Target, uroporphyrin-III methyltransferase (possibly a single domain of it): MAIRIRVKRIYEPPSPQDGFRILVDRLWPRGMCKEKAKVDLWLRDMAPSNELRKWYGHDPDKWTEFKKKYLGEIGEKKEEFELLRKKARQGTVTFLFSSKEEKLNNAAALKEFVERGRGDSPSARAARLSSPKSQVEG

Starting minibinder, 74 residues: SPELRERIRRAGDLAFDKFIGVENEIVELADDTAAAERSGKESPESIAARWRAVLERYERMQRERRAFLRRELQ

Modelled complex:
């Protein structure tokens, strides 16, 4: 069954059509209270590192390289990535993000990675070999 | 009891909302520390000073959080 992920800014109202709501930002969004957010899972460890986020700065010229670097960071999270794919096969999943950049953002990148899968991509293989390891628990 | 569970849940949510900003600061500083170790651009003394300040706020926040939760759950 094909995996389809929805992407939505966390500041938009929750909808039943969102299904399982996953926040994919490393930091909790400013001004968003926990009850209003209706986040089912805060997947902080699958978000880009703050270093990568700051380097990218949503510069469109950096988008392709950002995706490459971000995929590399995800390559250290194989079990979490496969659990995310499994969840998406079981029902609707919406990735939530806080950025004002609605198209070229971390949630859109993660959606692309999850819908495509990692196994056969040359970029995924190269990125996995180059990723720094993360041990932070959230 | 269902009433106690809801009070605990609500108090937890309110505490989360009040104190998550300090947690965000700690996460960001930990990331900056790792980046400084790789780059060498920020001195160890500067990093240590930032950690001291954040940890002082964190300790204060933990005291305030405990006091807040005590009031909400009495």
């Amino acid at each position: 069954m094909a995996i389809r992920i929805r992407v939505k800014r966390i500041y938009e109202p929750p909808s039943p059509q969102d299904g399982f709501r996953i926040l994919v930002d490393r930091l909790w969004p400013r001004g968003m209270c926990k009850e209003k957010a209706k986040v089912d899972l805060w997947l902080r460890d699958m978000a880009p590192s703050n270093e990568l986020r700051k380097w990218y700065g949503h510069d469109p010229d950096k988008w392709t390289e950002f995706k490459k670097k971000y995929l590399g960071e995800i390559g250290e999270k194989k079990e979490e990535f496969e659990l995310l794919r499994k969840k998406a096969r079981q029902g609707t999943v919406t990735f939530l993000f806080s950025s004002k950049e609605e198209k070229l953002n971390n949630a859109a990148a993660l959606k692309e990675f999850v819908e495509r899968g990692r196994g056969d991509s040359p970029s995924a293989r190269a990125a996995r070999l180059s990723s720094p390891k993360s041990q932070v628990e959230g | 009891s269902p009433e106690l569970r809801e009070r605990i849940r609500r108090a937890g949510d309110l505490a989360f909302d009040k104190f998550i900003g300090v947690e965000n600061e700690i996460v960001e500083l930990a990331d900056d520390t790792a980046a400084a170790e790789r780059s060498g651009k920020e001195s160890p003394e500067s990093i240590a000073a930032r950690w001291r300040a954040v940890l002082e706020r964190y300790e204060r926040m933990q005291r305030e959080r405990r006091a807040f939760l005590r009031r909400e759950l009495q």

The site on the target combined loop residues (Arg26, Leu27, Trp28, Cys33, Trp42) with mostly charged helical ones (Lys34, Glu35, Arg44, Asn50, Glu51, Arg53, Lys54). The binder lay across it with its first helix, placing Phe16 and Ile20 against the target's tryptophans and Glu28, Asp31 and Asp32 opposite basic side chains.

All structures and binding effects described here were predicted by computation, and none was measured. Each variant carried substitutions in the binder and was compared with the template, meaning the best design up to that point.

## Variant 1: A35Y

The binder's Ala35, which only grazed the target's Glu51, became tyrosine. Computed binding was essentially unchanged, and the template stayed. The ring rested against Glu51, while the binder's Asp31 lost its hydrogen bond to the target's Asn50. There seemed to be room here for bulk, but little to gain from it.

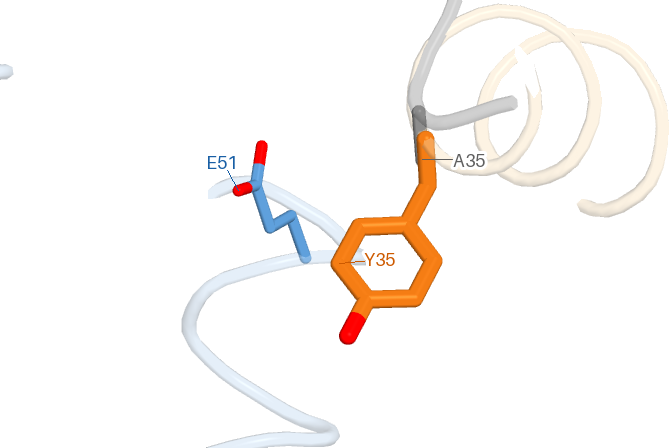
A35Y beside the target's Glu51, with the old side chain in gray, the new one in orange and target residues in blue. The close-ups each come from a single predicted structure, whose polar contacts are dashed; only those that persist from model to model count as bonds in the text.

## Variant 2: D13N and V27F

The binder's Asp13 had leaned on the target's Lys34, close to the similarly charged Glu35, and Val27 had touched the target's Arg26 and Leu27. With asparagine and phenylalanine in their places, computed binding went up, and this variant became the template.

Asn13 kept the Lys34 contact and hydrogen-bonded to Glu35, plausibly turning a repulsion into an attraction. Phe27 reached the target's Leu27, Trp42 and Arg44, while the binder's Phe16 slipped off Trp42. Either substitution could have supplied the gain.

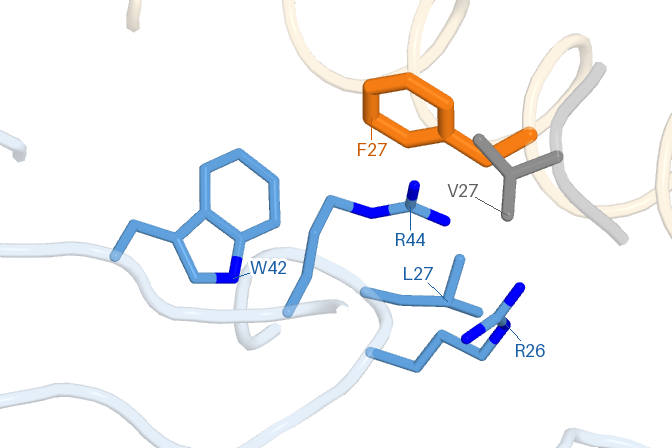
V27F among the target's Arg26, Leu27, Trp42 and Arg44.

## Variant 3: F16Y

Tyrosine replaced the binder's Phe16, which lay against the target's Trp28 and Lys34. Computed binding went down sharply, and the binder could no longer be placed reliably. Since only a hydroxyl had been added, the spot may be too tight or too nonpolar to accept one.

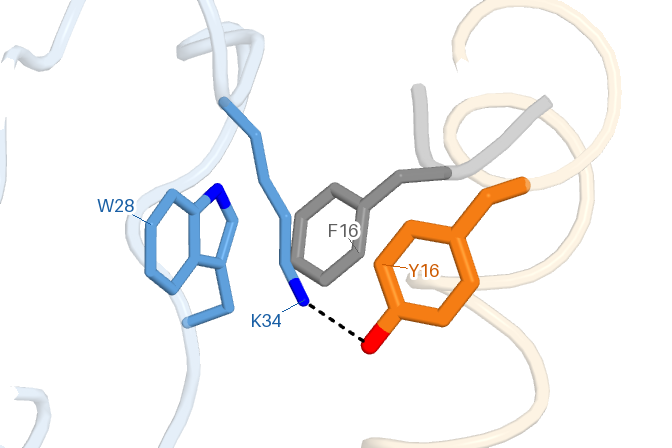
F16Y next to the target's Trp28 and Lys34.

## Variant 4: R9H and D31F

The binder's Arg9 had formed a salt bridge with the target's Glu35. Asp31 had formed one with the target's Arg26 and also hydrogen-bonded to Asn50. Changing them to histidine and phenylalanine sent computed binding far down, leaving no trustworthy model of the complex. Lost charge pairing or a large ring in polar surroundings could have been responsible.

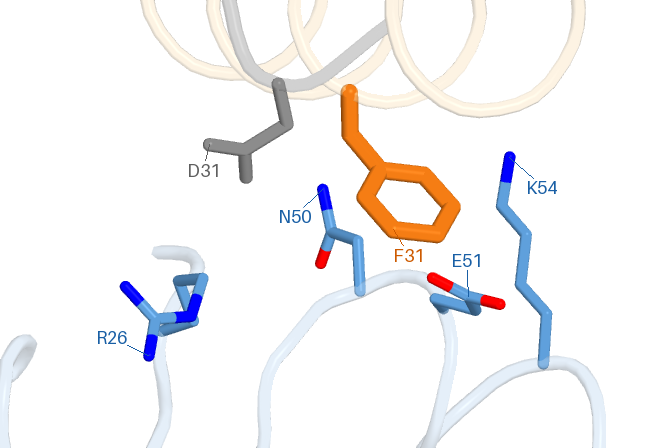
D31F with the target's Arg26, Asn50, Glu51 and Lys54.

## Variant 5: I20L and E28K

Leucine replaced the binder's Ile20, which sat against the target's Trp28 and Trp42, and lysine replaced Glu28, a salt-bridge partner of the target's Lys54. Computed binding went down steeply, and the binding mode became uncertain. The charge reversal probably brought repulsion from Lys54, though leucine's different branching may also have fitted the tryptophans poorly.

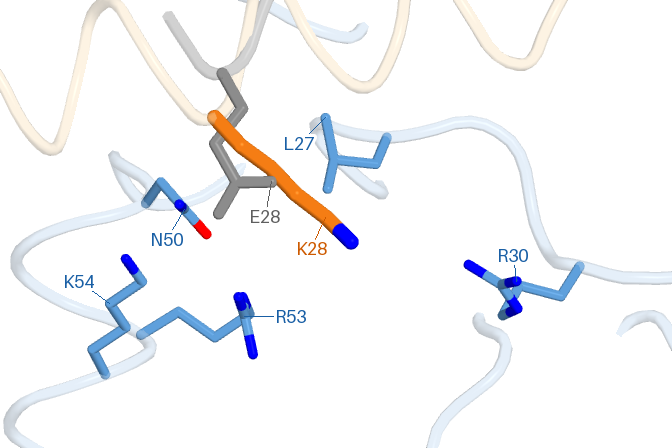
E28K near the target's Leu27, Arg30, Asn50, Arg53 and Lys54.

## Variant 6: L29R

The binder's Leu29, which had no consistent contact with the target, became arginine. Computed binding went up, and the substitution was carried into the template. Arg29 also stayed clear of the target, although the binder's Phe16 regained the target's Trp42. The effect was presumably indirect, perhaps because a charged side chain suited this part of the helix better.

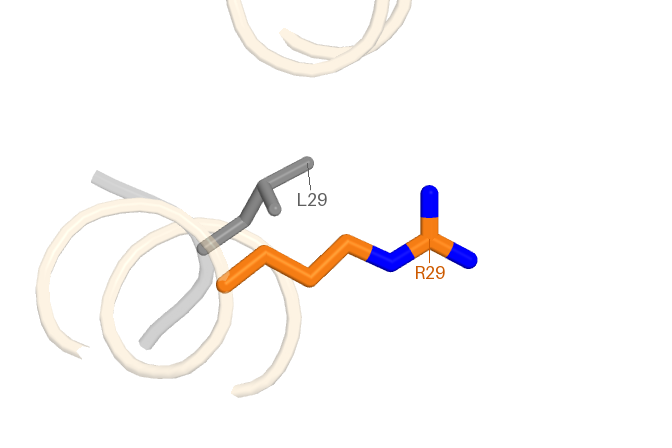
L29R, with no target residue near enough to be drawn.

## Variant 7: R9Y and F27E

Tyrosine took the place of the binder's Arg9, paired with the target's Glu35, and glutamate that of Phe27, which touched the target's Leu27 and Arg44. Computed binding went down. Glu27 stayed against Leu27 and formed a salt bridge with the target's Arg26. Tyr9, however, found no lasting partner, and the binder's Asn13 lost hold of the target's Lys34 and Glu35. The new salt bridge apparently could not offset these losses.

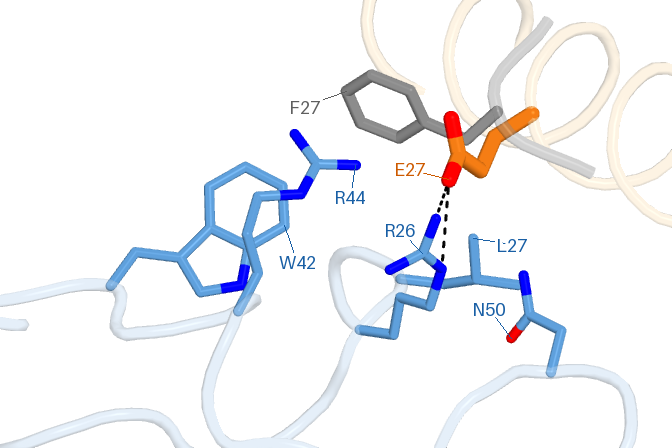
F27E surrounded by the target's Arg26, Leu27, Trp42, Arg44 and Asn50.

## Variant 8: R9Y

This time the binder's Arg9, the partner of the target's Glu35, became tyrosine on its own. Computed binding again went down. Tyr9 merely brushed Glu35, the binder's Asn13 came away from Lys34 and Glu35, and its Phe27 left the target's Leu27. R9Y was thus harmful without F27E, suggesting that the arginine's salt bridge held this end of the helix in place.

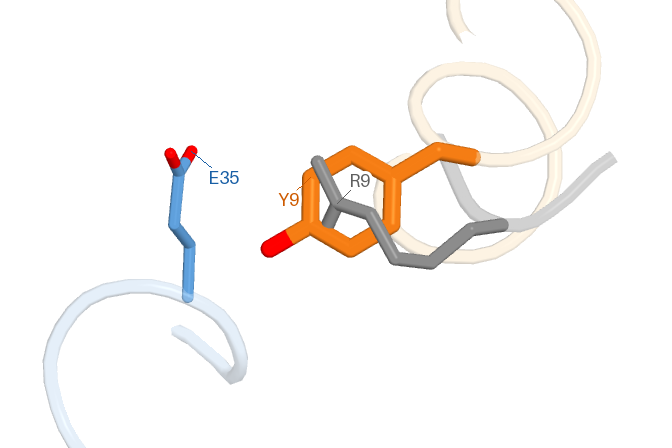
R9Y opposite the target's Glu35.

## Variant 9: F16I

The binder's Phe16, now nestled against the target's Trp28, Lys34 and Trp42, was changed to isoleucine. Down went computed binding, by a wide margin, and no dependable arrangement emerged. Hydrophobicity alone appeared insufficient, as a short, branched side chain probably could not cover the same surface as a flat ring.

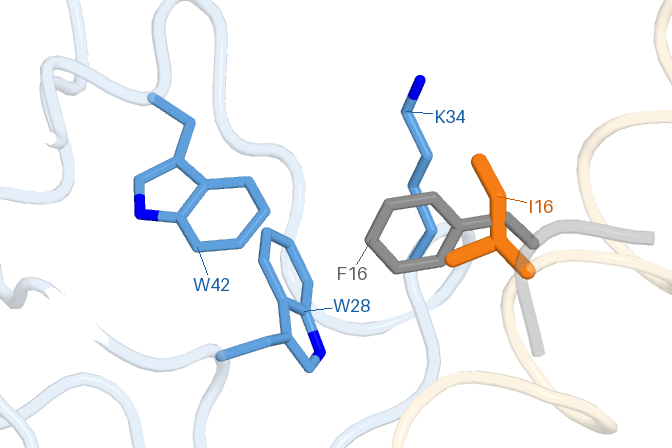
F16I with the target's Trp28, Lys34 and Trp42.

## Variant 10: D31L and D32Y

The binder's Asp31 had paired with the target's Arg26 and touched Asn50, while Asp32 had paired with the target's Lys54. With leucine and tyrosine there, computed binding went down heavily.

Leu31 still touched Asn50 and Tyr32 hydrogen-bonded to Lys54, but the salt bridges were gone. The binder's Phe27 shifted from the target's Arg44 to Arg26, and its Asn24 no longer lay against Trp28. Trading acids for bulky neutral groups likely suited this basic patch poorly, though each substitution's share was unknown.

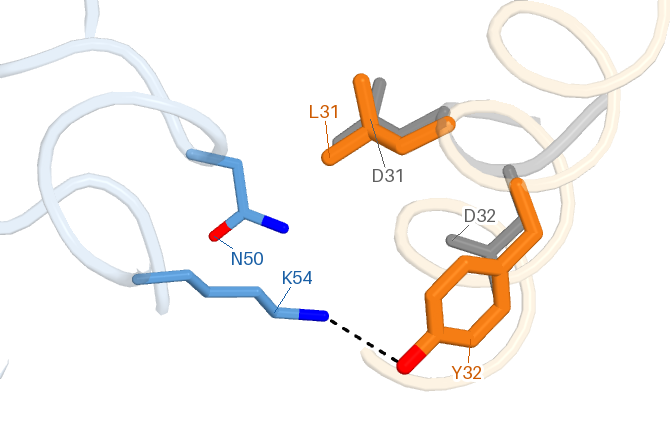
D31L and D32Y by the target's Asn50 and Lys54, with the old binder superimposed on the new pose.

## Variant 11: F27W

The binder's Phe27, in contact with the target's Leu27 and Arg44, was enlarged to tryptophan. Computed binding held about level, so the template was kept. Trp27 lay against Arg44 but lost Leu27, suggesting a position that accepted a bigger ring without benefiting from it.

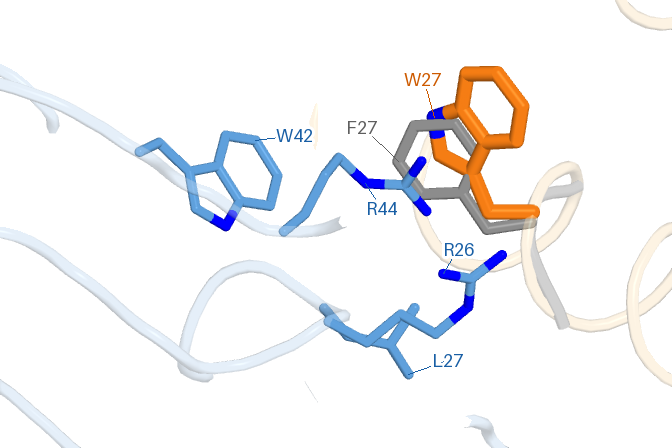
F27W amid the target's Arg26, Leu27, Trp42 and Arg44.

## Variant 12: D31S

Serine replaced the binder's Asp31, which bridged to the target's Arg26 and touched Asn50. Computed binding hardly moved, and the substitution was not kept. Ser31 retained the Asn50 contact, the binder's Phe27 picked up Arg26, and its Asn13 lost the target's Lys34.

The Arg26 salt bridge therefore seemed dispensable when the replacement was small and polar. The drops in variants 4 and 10 more likely came from bulk at position 31 or from the accompanying substitutions.

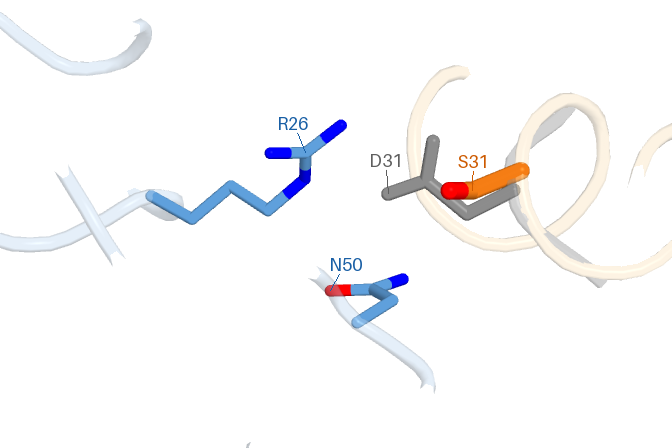
D31S near the target's Arg26 and Asn50.

## Variant 13: I8L and F27V

The binder's Ile8, which made no regular contact with the target, became leucine, and Phe27, against the target's Leu27 and Arg44, returned to valine. Computed binding went up, making this the new template.

Leu8 remained outside the interface and Val27 touched only Leu27, so the contacts did not explain the gain. Leucine's greater preference for helices may have helped, but neither substitution was tested alone. A ring at position 27 was evidently unnecessary.

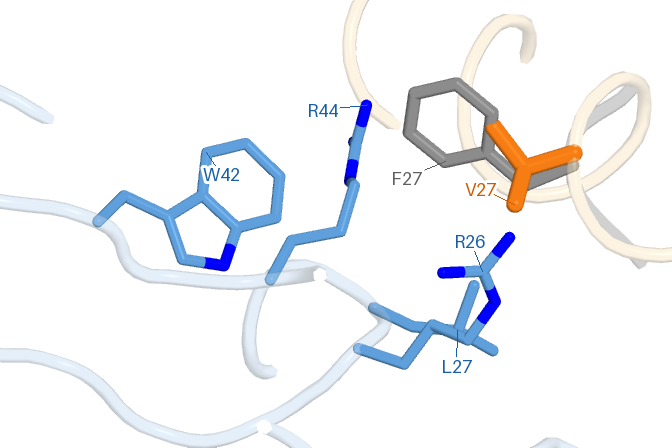
F27V alongside the target's Arg26, Leu27, Trp42 and Arg44.

## Variant 14: F16V and N24Q

Valine replaced the binder's Phe16, which touched the target's Trp28, Lys34 and Trp42. Glutamine replaced Asn24, which lay against the target's Leu27 and Trp28 and hydrogen-bonded to the Trp28 backbone. Computed binding went far down, with no reliable placement of the binder. Losing the ring could have been enough, judging by F16I, so the effect of the longer amide remained unknown.

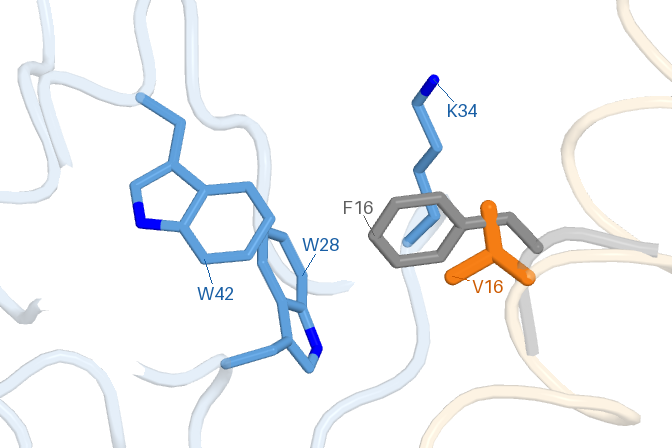
F16V with the target's Trp28, Lys34 and Trp42, the variant being superimposed on the earlier design's pose.

## Variant 15: E23D and A35E

The binder's Glu23, in a salt bridge with the target's Arg44, was shortened to aspartate, and Ala35, against the target's Glu51, became glutamate. Computed binding stayed much the same, as did the template. Asp23 preserved the salt bridge, Glu35 of the binder touched Glu51 despite their matching charges, and the binder's Val27 gained the target's Arg26. Both positions looked tolerant, unless opposing effects had cancelled.

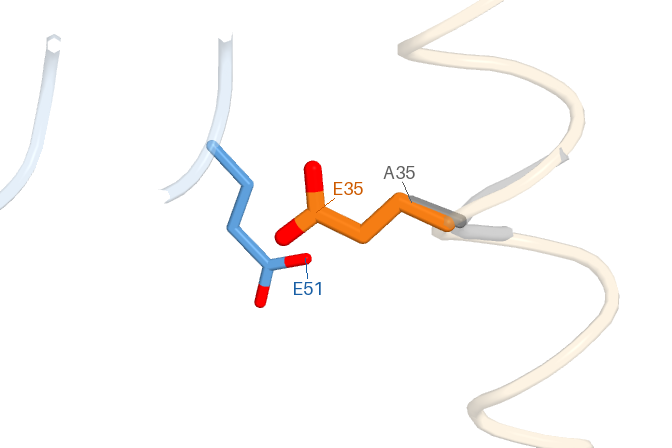
A35E facing the target's Glu51.

## Variant 16: D31N and R38P

Asparagine replaced the binder's Asp31, which engaged the target's Arg26 and Asn50, and proline replaced Arg38, which formed a salt bridge with the target's Glu51. Computed binding went down markedly.

Asn31 touched Asn50 without hydrogen-bonding to it, Pro38 made no stable contact, and the binder's Asn24 stopped resting on the target's Trp28. Because serine had been tolerated at position 31, the helix-disrupting proline was the likelier cause, though it was not isolated.

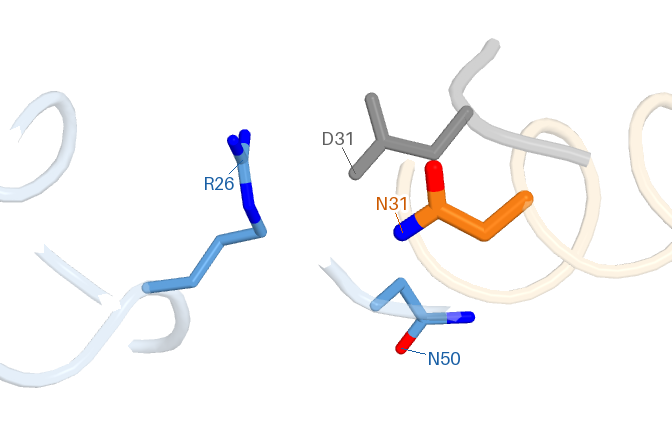
D31N beside the target's Arg26 and Asn50.

## Variant 17: F16T and I20L

The binder's Phe16 and Ile20 both lay against the target's Trp28 and Trp42, with Phe16 also reaching Lys34. When they became threonine and leucine, computed binding went down drastically and the complex could not be modelled with confidence. A small, polar threonine probably left the tryptophans poorly covered. I20L again had a companion substitution, so its own cost was unresolved.

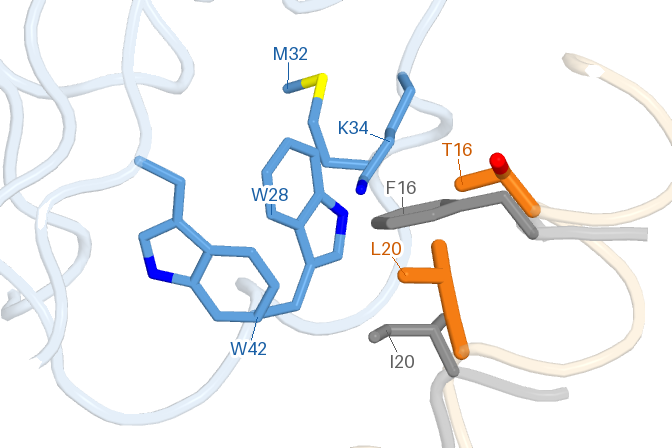
F16T and I20L with the target's Trp28, Met32, Lys34 and Trp42.

## Variant 18: F16M

Methionine was tried in place of the binder's Phe16, the ring against the target's Trp28, Lys34 and Trp42. The result was a large drop in computed binding. Met16 reached Trp28 and Lys34 but missed Trp42. Together with the earlier replacements, this suggested a need for phenylalanine's particular shape: flat, rigid and without a polar tip.

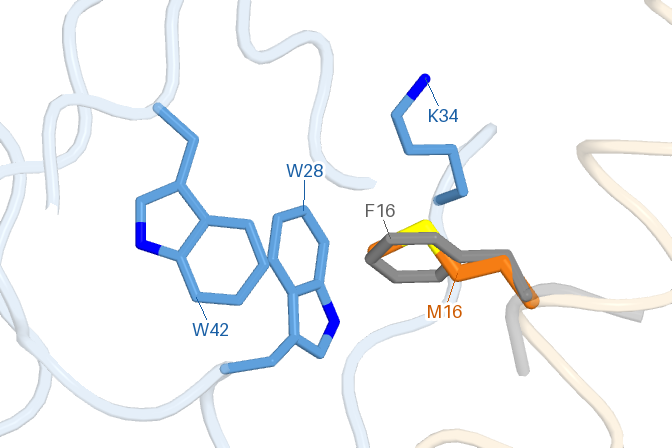
F16M among the target's Trp28, Lys34 and Trp42.

## Variant 19: D17K and A35S

The binder's Asp17 had touched the target's Cys33 and hydrogen-bonded to the backbone of Lys34, while Ala35 had touched the target's Glu51. With lysine and serine substituted, computed binding went down a long way.

Lys17 had no persistent partner, whereas Ser35 hydrogen-bonded to Glu51. The binder's Asn13 moved from Lys34 toward the target's Glu35, its Phe16 lost Trp42, and its Asp31 drew against Arg26. Given the earlier tolerance at position 35, D17K was the stronger suspect, since lysine cannot accept a hydrogen bond from a backbone amide.

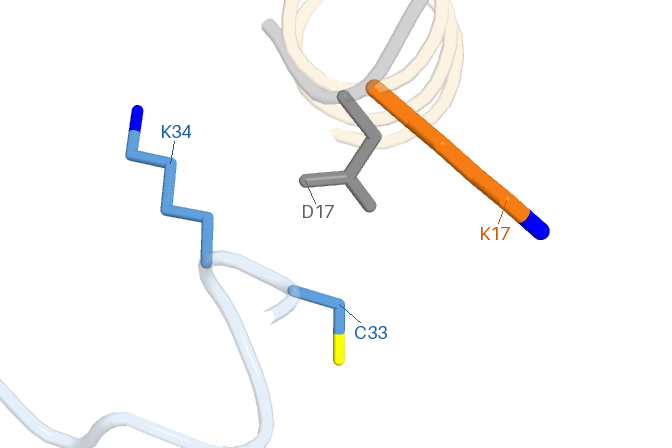
D17K next to the target's Cys33 and Lys34.

## The resulting design

Variant 13 was the best design overall: SPELRERLRRAGNLAFDKFIGVENEIVERADDTAAAERSGKESPESIAARWRAVLERYERMQRERRAFLRRELQ

It differed from the start by I8L, D13N and L29R, position 27 having returned to valine. Its computed binding was far above that of the starting design, and its interface was predicted with confidence.

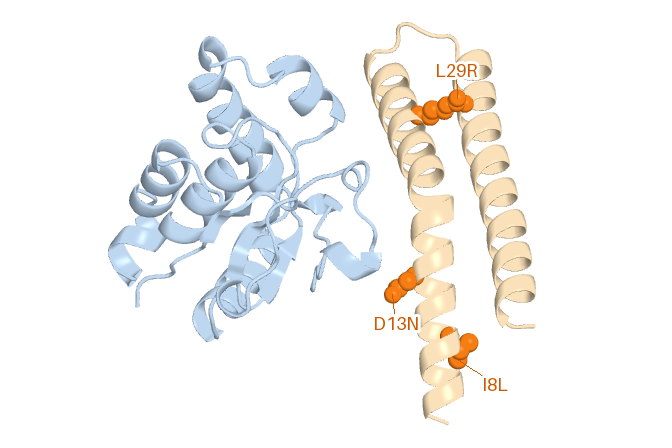
The whole final complex, with the target in pale blue, the binder in pale orange and the side chains that differ from the start as orange spheres.

## What the target wants from a binder

The predictions favored phenylalanine at binder position 16, against the target's Trp28, Lys34 and Trp42. Tyrosine, isoleucine and methionine each lowered computed binding greatly. Around this ring, Ile20 covered the tryptophans, and Asp17 and Asn24 hydrogen-bonded to the target's backbone. These looked worth preserving, although they were only changed alongside other positions.

Farther out, the predictions favored complementary polar groups. The binder's Arg9 and neutral Asn13 suited the target's Glu35, and its Arg38 paired with Glu51. An acid at binder position 23 met the target's Arg44, while acids at 28 and 32 met Lys54, with Glu28 also reaching Arg53. Binder position 31 accepted aspartate or serine, and positions 27 and 35 allowed a range of sizes. Away from the interface, Arg29 was favored, and Leu8 possibly so.

The predictions argued against replacing the binder's Phe16 or Arg9. Less certainly, they also disfavored lysine at positions 17 and 28, bulky neutral residues at 31 and 32, and proline within the binding helix.